A phenylalanine in the C-terminal loop of CutA, the divalent-cation tolerance protein from Synechococcales, offers a binder a broad, nonpolar ring to grip. CutA is our target, and the binder is a 122-residue nanobody. All structures and outcomes here are computed, so they are a model's predictions of binding and not measurements.

Target sequence: MILVLTTEADEGKAGSLADLLLERGLAACVSLTPVLSRYRWQGELHRESEVQLLIKSTKAQLDALHRLVMERHSYDTPEWLTWPAQSSVAYGNWVAASCFSET

Starting nanobody: QVQLVESGGGLVQAGGSLRLSCAASGRTDSIDVMGWFRQAPGKERDIVAAIFVKKGKMYYADSVKGRFTISRDNAKNTVYLQMNSLKPEDTAVYYCNARLKNTDDPRPPFSWGQGTQVTVSS

Folding the sequences together gives this model.
């Protein structure tokens, strides 16, 4: 299976993106986690409350997933981190069976 | 509550054809989607094709579009996968899958068959 990490500005935006991904069969599950992000920009320390999305999907859906996230994400340059994950047989099969749509 | 039995696998030359069958039994009125998945050695199980029972809409993976056809016999609760123009890359164990509606589990339950081997020789 494939895991994807991206971060939205708030729970509303993260939830709307997650629901869309699930409706389109591009993800089996999306876990939302409030995070406090810290970074330096223009010489200043920034502290932002954000919502992280952990997206559980398949290699077969990854290109379509990437295109939709880049289209609908509220940031101009969204976080996009992907990696393969080993899973239990039963969970991996559930993920595979959850990631397709009528179109 | 739903049992799936696959048949029709075998050894075939590249360019050949096979037809897989999957017979469903038990609470077949709970089936929402039926489909075929495949798993090659050392790889994860991937979707091949699915049919949505209520509307009859079909889904195909890009790698099989134009070569494979899914169909369903409503009277027999059986789905078929017609596989034409077979390639060595199609070699895998093919699994039938049913997605079930109306469950107490918040995640959709699935039923899997035992698998049938398809081997495509060059």
């Amino acid at each position: 299976m494939i895991l994807v990490l991206t971060t939205e500005a708030d729970e509303g935006k993260a939830g709307s993106l997650a629901d869309l991904l699930l409706e389109r069969g591009l993800a089996a599950c999306v876990s939302l986690t409030p995070v406090l992000s810290r970074y330096r920009w223009q010489g200043e320390l920034h502290r932002e409350s954000e919502v992280q999305l952990l997206i559980k999907s398949t290699k077969a859906q990854l290109d379509a997933l990437h295109r939709l996230v880049m289209e609908r994400h509220s940031y101009d340059t969204p976080e996009w981190l992907t990696w393969p994950a080993q899973s239990s047989v039963a969970y991996g099969n559930w993920v595979a069976a959850s990631c397709f749509s009528e179109t | 509550q739903v049992q799936l039995v696959e048949s029709g696998g075998g050894l075939v030359q590249a360019g050949g054809s096979l037809r897989l069958s999957c017979a469903a039994s038990g609470r077949t009125d709970s089936i929402d989607v039926m489909g075929w998945f495949r798993q090659a050695p050392g790889k994860e199980r991937d979707i091949v094709a699915a049919i949505f029972v209520k509307k009859g809409k079909m889904y195909y993976a890009d790698s099989v579009k134009g070569r494979f056809t899914i169909s369903r016999d409503n009277a027999k609760n059986t789905v078929y996968l017609q596989m034409n123009s077979l390639k060595p890359e199609d070699t895998a164990v093919y699994y039938c899958n049913a997605r079930l509606k109306n469950t107490d589990d918040p995640r959709p339950p699935f039923s899997w068959g035992q698998g049938t081997q398809v081997t495509v020789s060059s």

Numbering runs sequentially along each chain, without an antibody numbering scheme. The target's phenylalanine is Phe100, followed by Ser101, Glu102 and Thr103. Around its ring sit the binder's Val33 in CDR1, Ile47 in the framework, and Ala50, Phe52 and Tyr59 in CDR2.

Just before this loop, a target helix presents Asn93, Trp94, Ala96, Ala97 and Ser98. The binder meets it with Arg107 and Phe110 of CDR3 and with the framework residues Phe37, Arg45 and Trp112. Each mutant is made from the current lead and compared with it, and the starting nanobody fills that role at first.

Y59N, in CDR2, is predicted to be deleterious. The binder's Tyr59 does two jobs, resting against the target's Phe100 and hydrogen bonding to its Gln61. The shorter asparagine does neither, and bonds to the backbone of the target's Ser101. Nearby, the binder's Ala50 loses Phe100 and its Phe52 loses Ser101. Its Lys57 gains a hydrogen bond to the target's Thr103 backbone and its Arg99 a salt bridge to Glu102, but these polar links apparently do not repay the losses.

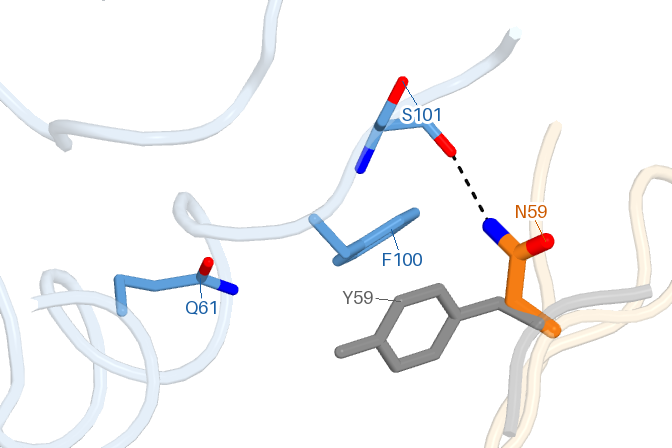
Y59N beside the target's Gln61, Phe100 and Ser101, with the old side chain in gray, the new one in orange and target residues in blue. Here and below, any dashes link polar atoms that lie close in one sampled model; a bond that most other predictions lack is treated as absent in the text.

Y59M scores below the current lead. Methionine is hydrophobic and fairly long, but it has neither a flat ring nor a hydroxyl. It settles against the target's Ser101 and gives up both Phe100 and Gln61, which suggests that hydrophobicity alone is not enough here.

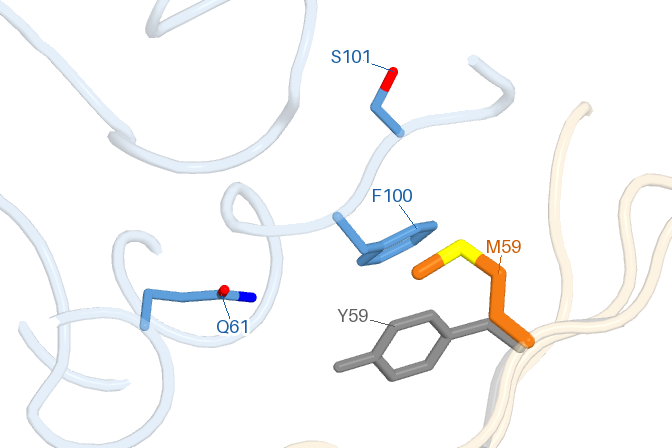
Y59M with the target's Gln61, Phe100 and Ser101.

With Y59W, the modelled interface deteriorates. Tryptophan keeps an aromatic contact with the target's Phe100, but the hydrogen bond to Gln61 is gone. The likely cost is that missing bond, a poorer fit of the larger ring, or both.

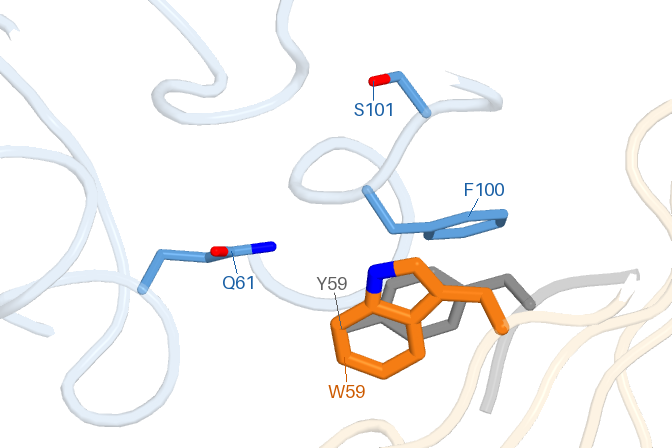
Y59W with the target's Gln61, Phe100 and Ser101.

N97K, at the base of CDR3, is predicted to be strongly deleterious. The binder's Asn97 only grazes the target's Ala97, yet with lysine there the model cannot place the nanobody with confidence. A long, charged side chain may be hard to accommodate so near a largely nonpolar helix face. A residue that makes little contact is not necessarily free to change.

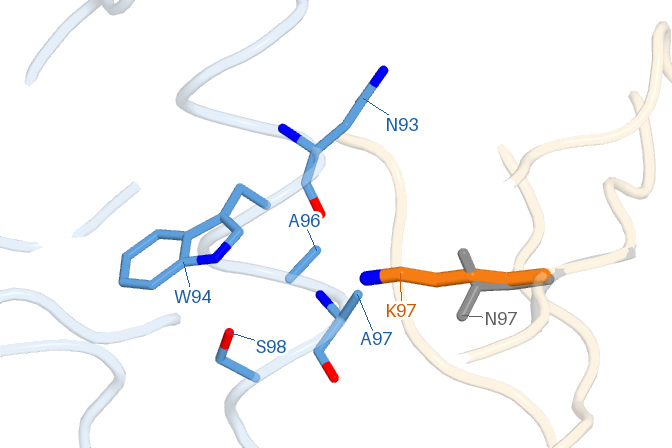
N97K laid onto the earlier design's pose, near the target's Asn93, Trp94, Ala96, Ala97 and Ser98.

Y59F/P108E/F110Y is predicted to be neutral. In CDR2, Phe59 stays against the target's Phe100 but has no hydroxyl for Gln61. In CDR3, Glu108 forms no lasting contact, where proline brushed the target's Trp94. Tyr110 keeps the old ring's contacts with Trp94 and Ala97 and adds hydrogen bonds to the Ala97 backbone and to Ser98. The binder's Phe37 also reaches the target's Phe100. Gains and losses may cancel, though the three changes cannot be judged separately, and none is kept.

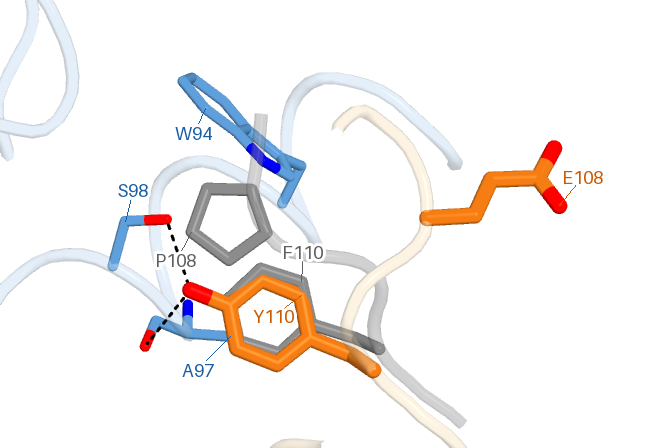
F110Y and P108E with the target's Trp94, Ala97 and Ser98.

V33F/A50G/F110W scores below the current lead. The binder's Phe33 touches the target's Phe100, as valine did, and Trp110 meets the same Trp94 and Ala97 as its predecessor, so the larger rings find no new partners. Glycine at binder position 50 removes a methyl group that lay against Phe100. That lost contact is a plausible cause, but the added bulk could matter too.

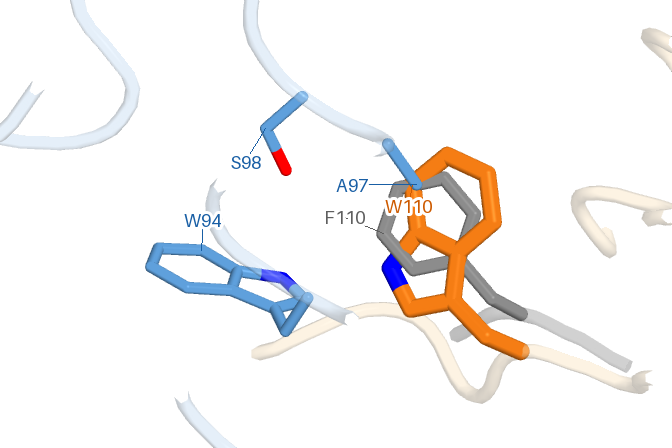
F110W with the target's Trp94, Ala97 and Ser98.

K57P makes the modelled interface deteriorate sharply. The binder's Lys57, in CDR2, lies along the target's Glu102, a suitable neighbour for a positive side chain. The proline mutant has no reliable docked arrangement. Proline removes the charge, lacks a backbone NH and restricts the chain's geometry, so it may disturb the shape of CDR2 as well as this contact.

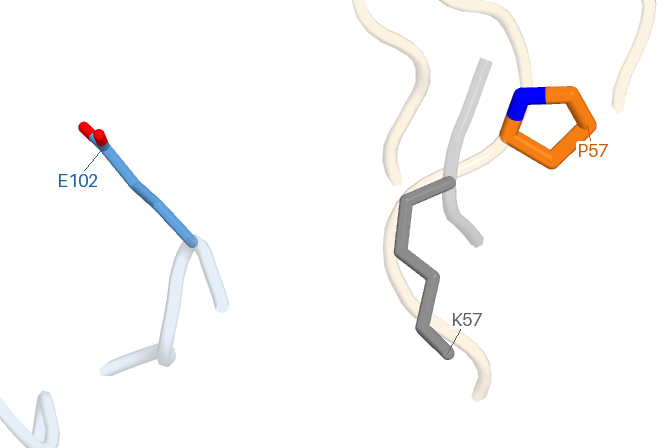
K57P with the target's Glu102.

F52Y/K57R/R107K is predicted to be deleterious. The binder's Phe52 spans the target's Phe100, Ser101 and Glu102, whereas tyrosine loses Ser101. Arg57 only skims Glu102 and Thr103, in place of lysine's firmer contact with Glu102. In CDR3, Lys107 stays against the target's Trp94. All three changes are chemically conservative, yet together they loosen the modelled fit along the terminal loop.

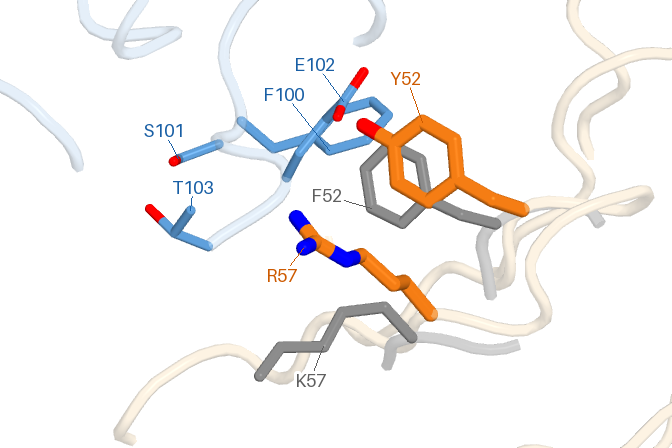
F52Y and K57R with the target's Phe100, Ser101, Glu102 and Thr103.

R107K alone scores about level with the current lead and is not carried forward. Arginine and lysine both offer a long, positively charged side chain that can lie against an aromatic ring, and both contact the target's Trp94. This helps us read the previous mutant, whose decline probably comes from one or both of its CDR2 changes.

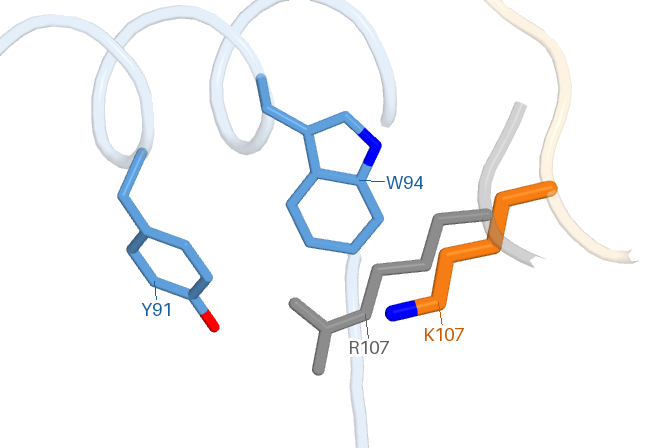
R107K with the target's Tyr91 and Trp94.

Y59S scores far below the current lead. Serine has a hydroxyl, but holds it too close to the backbone to stand in for tyrosine's. The bond to the target's Gln61 disappears and only a faint touch on Phe100 remains. The salt bridge between the binder's Arg99 and the target's Glu102 appears again, without rescuing the mutant. Tyrosine seems to suit this position through both its ring and its reach.

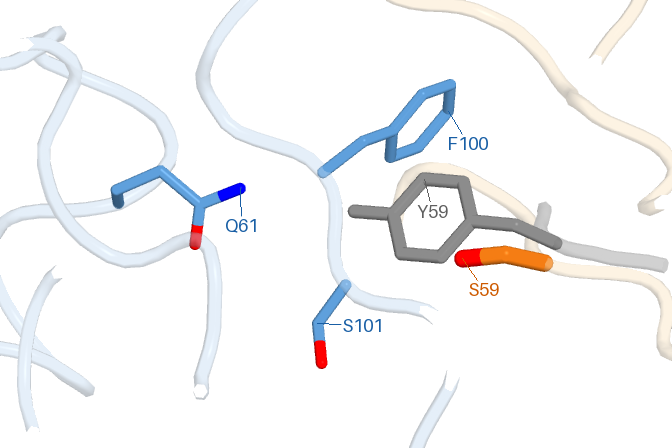
Y59S with the target's Gln61, Phe100 and Ser101.

For A50L/F52K/P108Y, the predicted effect is strongly deleterious. The model finds no convincing placement, so there are no new contacts to read. The binder's Ala50 and Phe52 both border the target's Phe100, and enlarging one while putting a charge in the other could spoil that nonpolar enclosure. The effect of tyrosine at position 108, where proline lightly met the target's Trp94, is unknown.

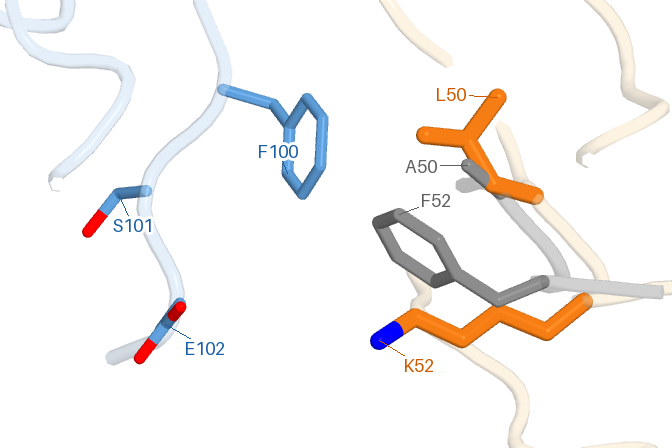
F52K and A50L with the target's Phe100, Ser101 and Glu102.

Under A50M, the modelled interface deteriorates. Methionine still touches the target's Phe100, but the binder's Phe52 loses Ser101 and its Tyr59 loses the bond to Gln61. As with Y59N, the binder's Lys57 bonds to the target's Thr103 backbone and its Arg99 pairs with Glu102. The longer side chain probably displaces the target's loop from a space that alanine already fills well.

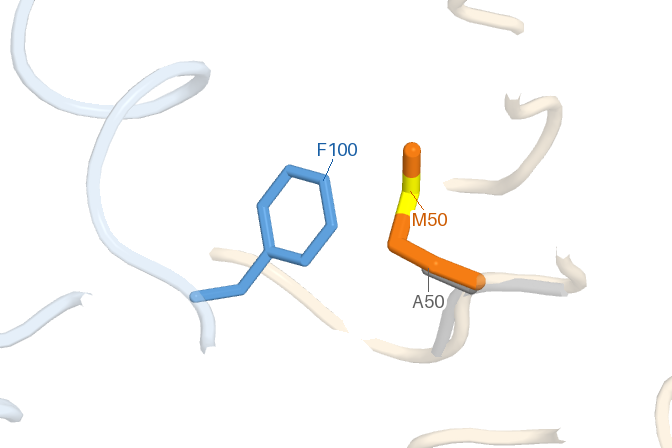
A50M with the target's Phe100.

D32E/V33A/P108F is predicted to be beneficial and becomes the current lead. In CDR1, position 32 makes no persistent contact as either acid, and Ala33 touches the target's Phe100 more lightly than valine did. In CDR3, Phe108 lies against the target's Trp94, which proline only brushed.

Elsewhere, the binder's Phe37 gains contact with Phe100 while its Tyr59 loses it, and its Arg99 hydrogen bonds to the target backbone at Ala97 and Phe100. The smaller residue at 33 may let the target's loop settle differently, and the new ring at 108 may cover the helix better. No single change can take the credit, and all three are carried forward.

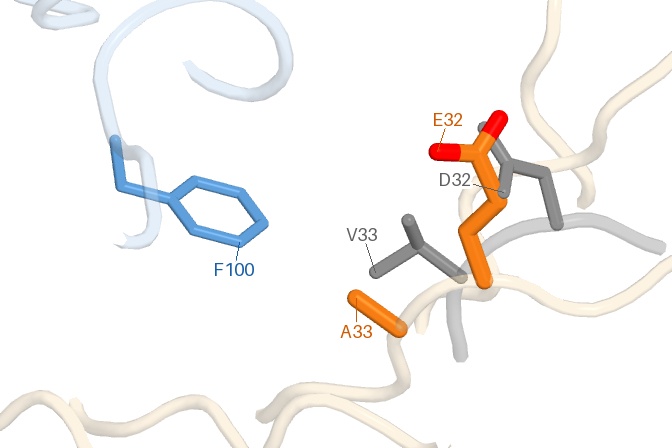
V33A and D32E with the target's Phe100.

P109T scores above the current lead and replaces it. The binder's Pro109, in CDR3, has only a glancing contact with the target's Trp94, and threonine has no consistent contact at all. The binder's Tyr59 regains the target's Phe100, while a backbone hydrogen bond from its Arg107 to Trp94 is lost. These contacts do not clearly explain the gain. One possibility is that removing proline lets CDR3 relax into a better shape.

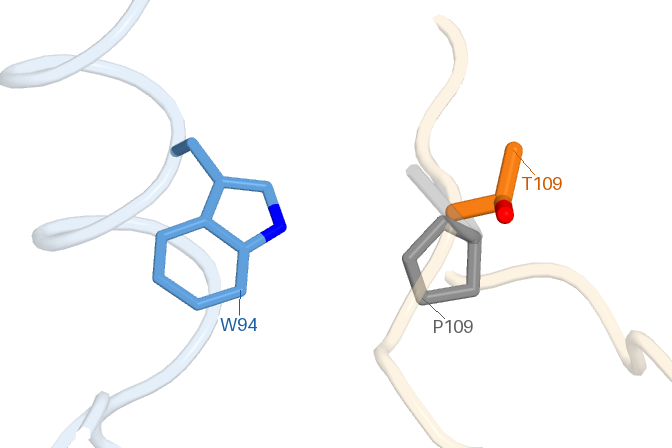
P109T with the target's Trp94.

A33V/F52Y/F110T scores far below the current lead, and its docking is too uncertain to yield contacts. In the lead, the binder's Ala33 and Phe52 both meet the target's Phe100, and Phe110 covers Trp94, Ala97 and Ser98. Threonine is too small to replace that ring, while the returning valine and the added hydroxyl may crowd the loop. Both parts of the interface are altered at once, so the cause stays open.

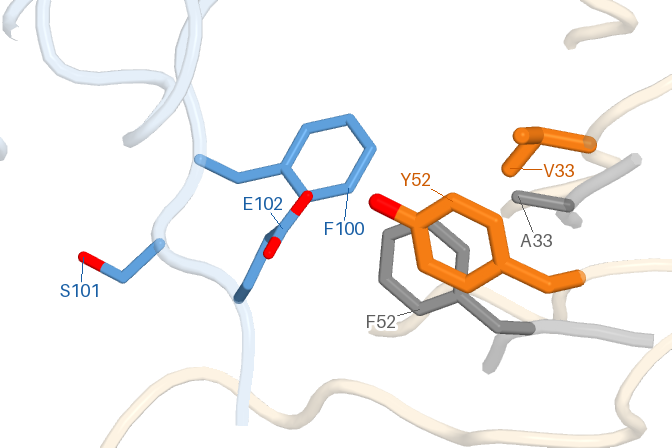
F52Y and A33V with the target's Phe100, Ser101 and Glu102.

With A50L/F52Y/F110R, the modelled interface deteriorates severely, and again no trustworthy complex emerges. Leucine adds bulk beside the target's Phe100, tyrosine adds a polar group to the ring that spans the loop, and arginine puts a charge where the binder's Phe110 covered the helix. Each is a plausible liability, but none is isolated here.

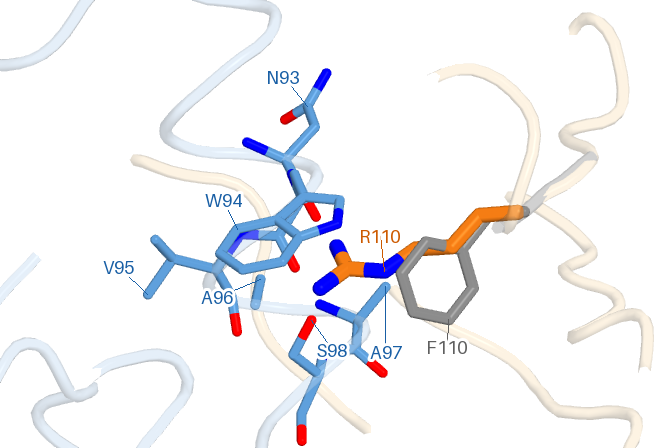
F110R laid onto the earlier design's pose, near the target helix from Asn93 to Ser98.

F52K is predicted to be strongly deleterious. Lysine touches the target's Glu102 and Thr103, abandoning the Phe100 and Ser101 that phenylalanine covered. The binder's Lys57 shifts to Thr103, losing its contact with Glu102 and its hydrogen bond to that residue's backbone. The binder's Tyr59 gains Ser101 but loses its bond to Gln61. A positive charge near a glutamate looks attractive, yet here it seems a poor exchange for a ring that holds the loop in register.

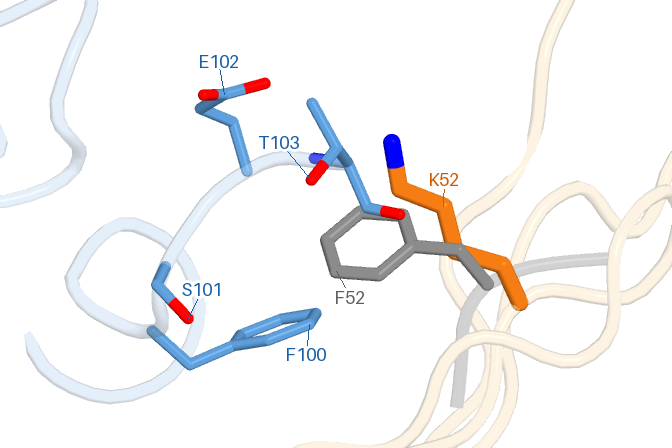
F52K with the target's Phe100, Ser101, Glu102 and Thr103.

The best design overall is D32E/V33A/P108F/P109T. It scores far above the starting nanobody, although its predicted interface is only moderately confident.

Final nanobody: QVQLVESGGGLVQAGGSLRLSCAASGRTDSIEAMGWFRQAPGKERDIVAAIFVKKGKMYYADSVKGRFTISRDNAKNTVYLQMNSLKPEDTAVYYCNARLKNTDDPRFTFSWGQGTQVTVSS

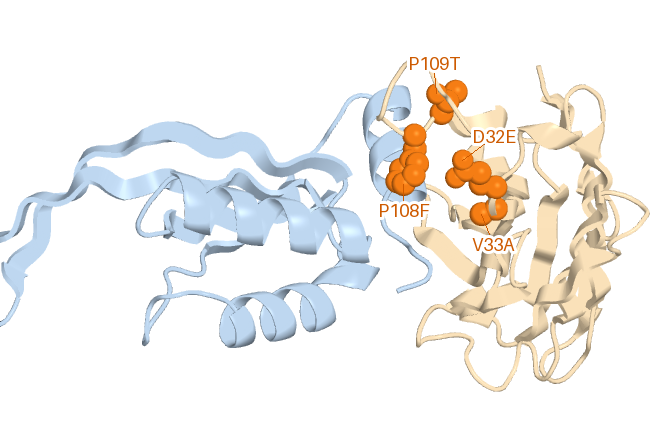
The final complex, with the target in pale blue, the binder in pale orange and the side chains that differ from the start as orange spheres.

For this target, the predictions favor a close, largely nonpolar enclosure around Phe100. The binder builds it from small alanines at 33 and 50, Ile47, and the rings of Phe37, Phe52 and Tyr59. Alanine at 50, phenylalanine at 52 and tyrosine at 59 have the clearest support from single changes. Polar links complete the modelled fit: the binder's Tyr59 reaches the target's Gln61, Lys57 follows Glu102, Arg99 bonds to the backbone at Ala97 and Phe100, and Glu44 bonds to the backbone of Met1.

Along the target helix, the favored design places aromatic residues at binder positions 108, 110 and 112. Arginine and lysine appear about equally suitable at 107, beside the target's Trp94, and threonine is preferred to proline at 109. The predictions argue against extra bulk at binder position 50, lysine at 52 or 97, proline at 57, and small or nonaromatic residues at 59. They also disfavor trading the fit around the target's Phe100 for new polar contacts farther along its tail.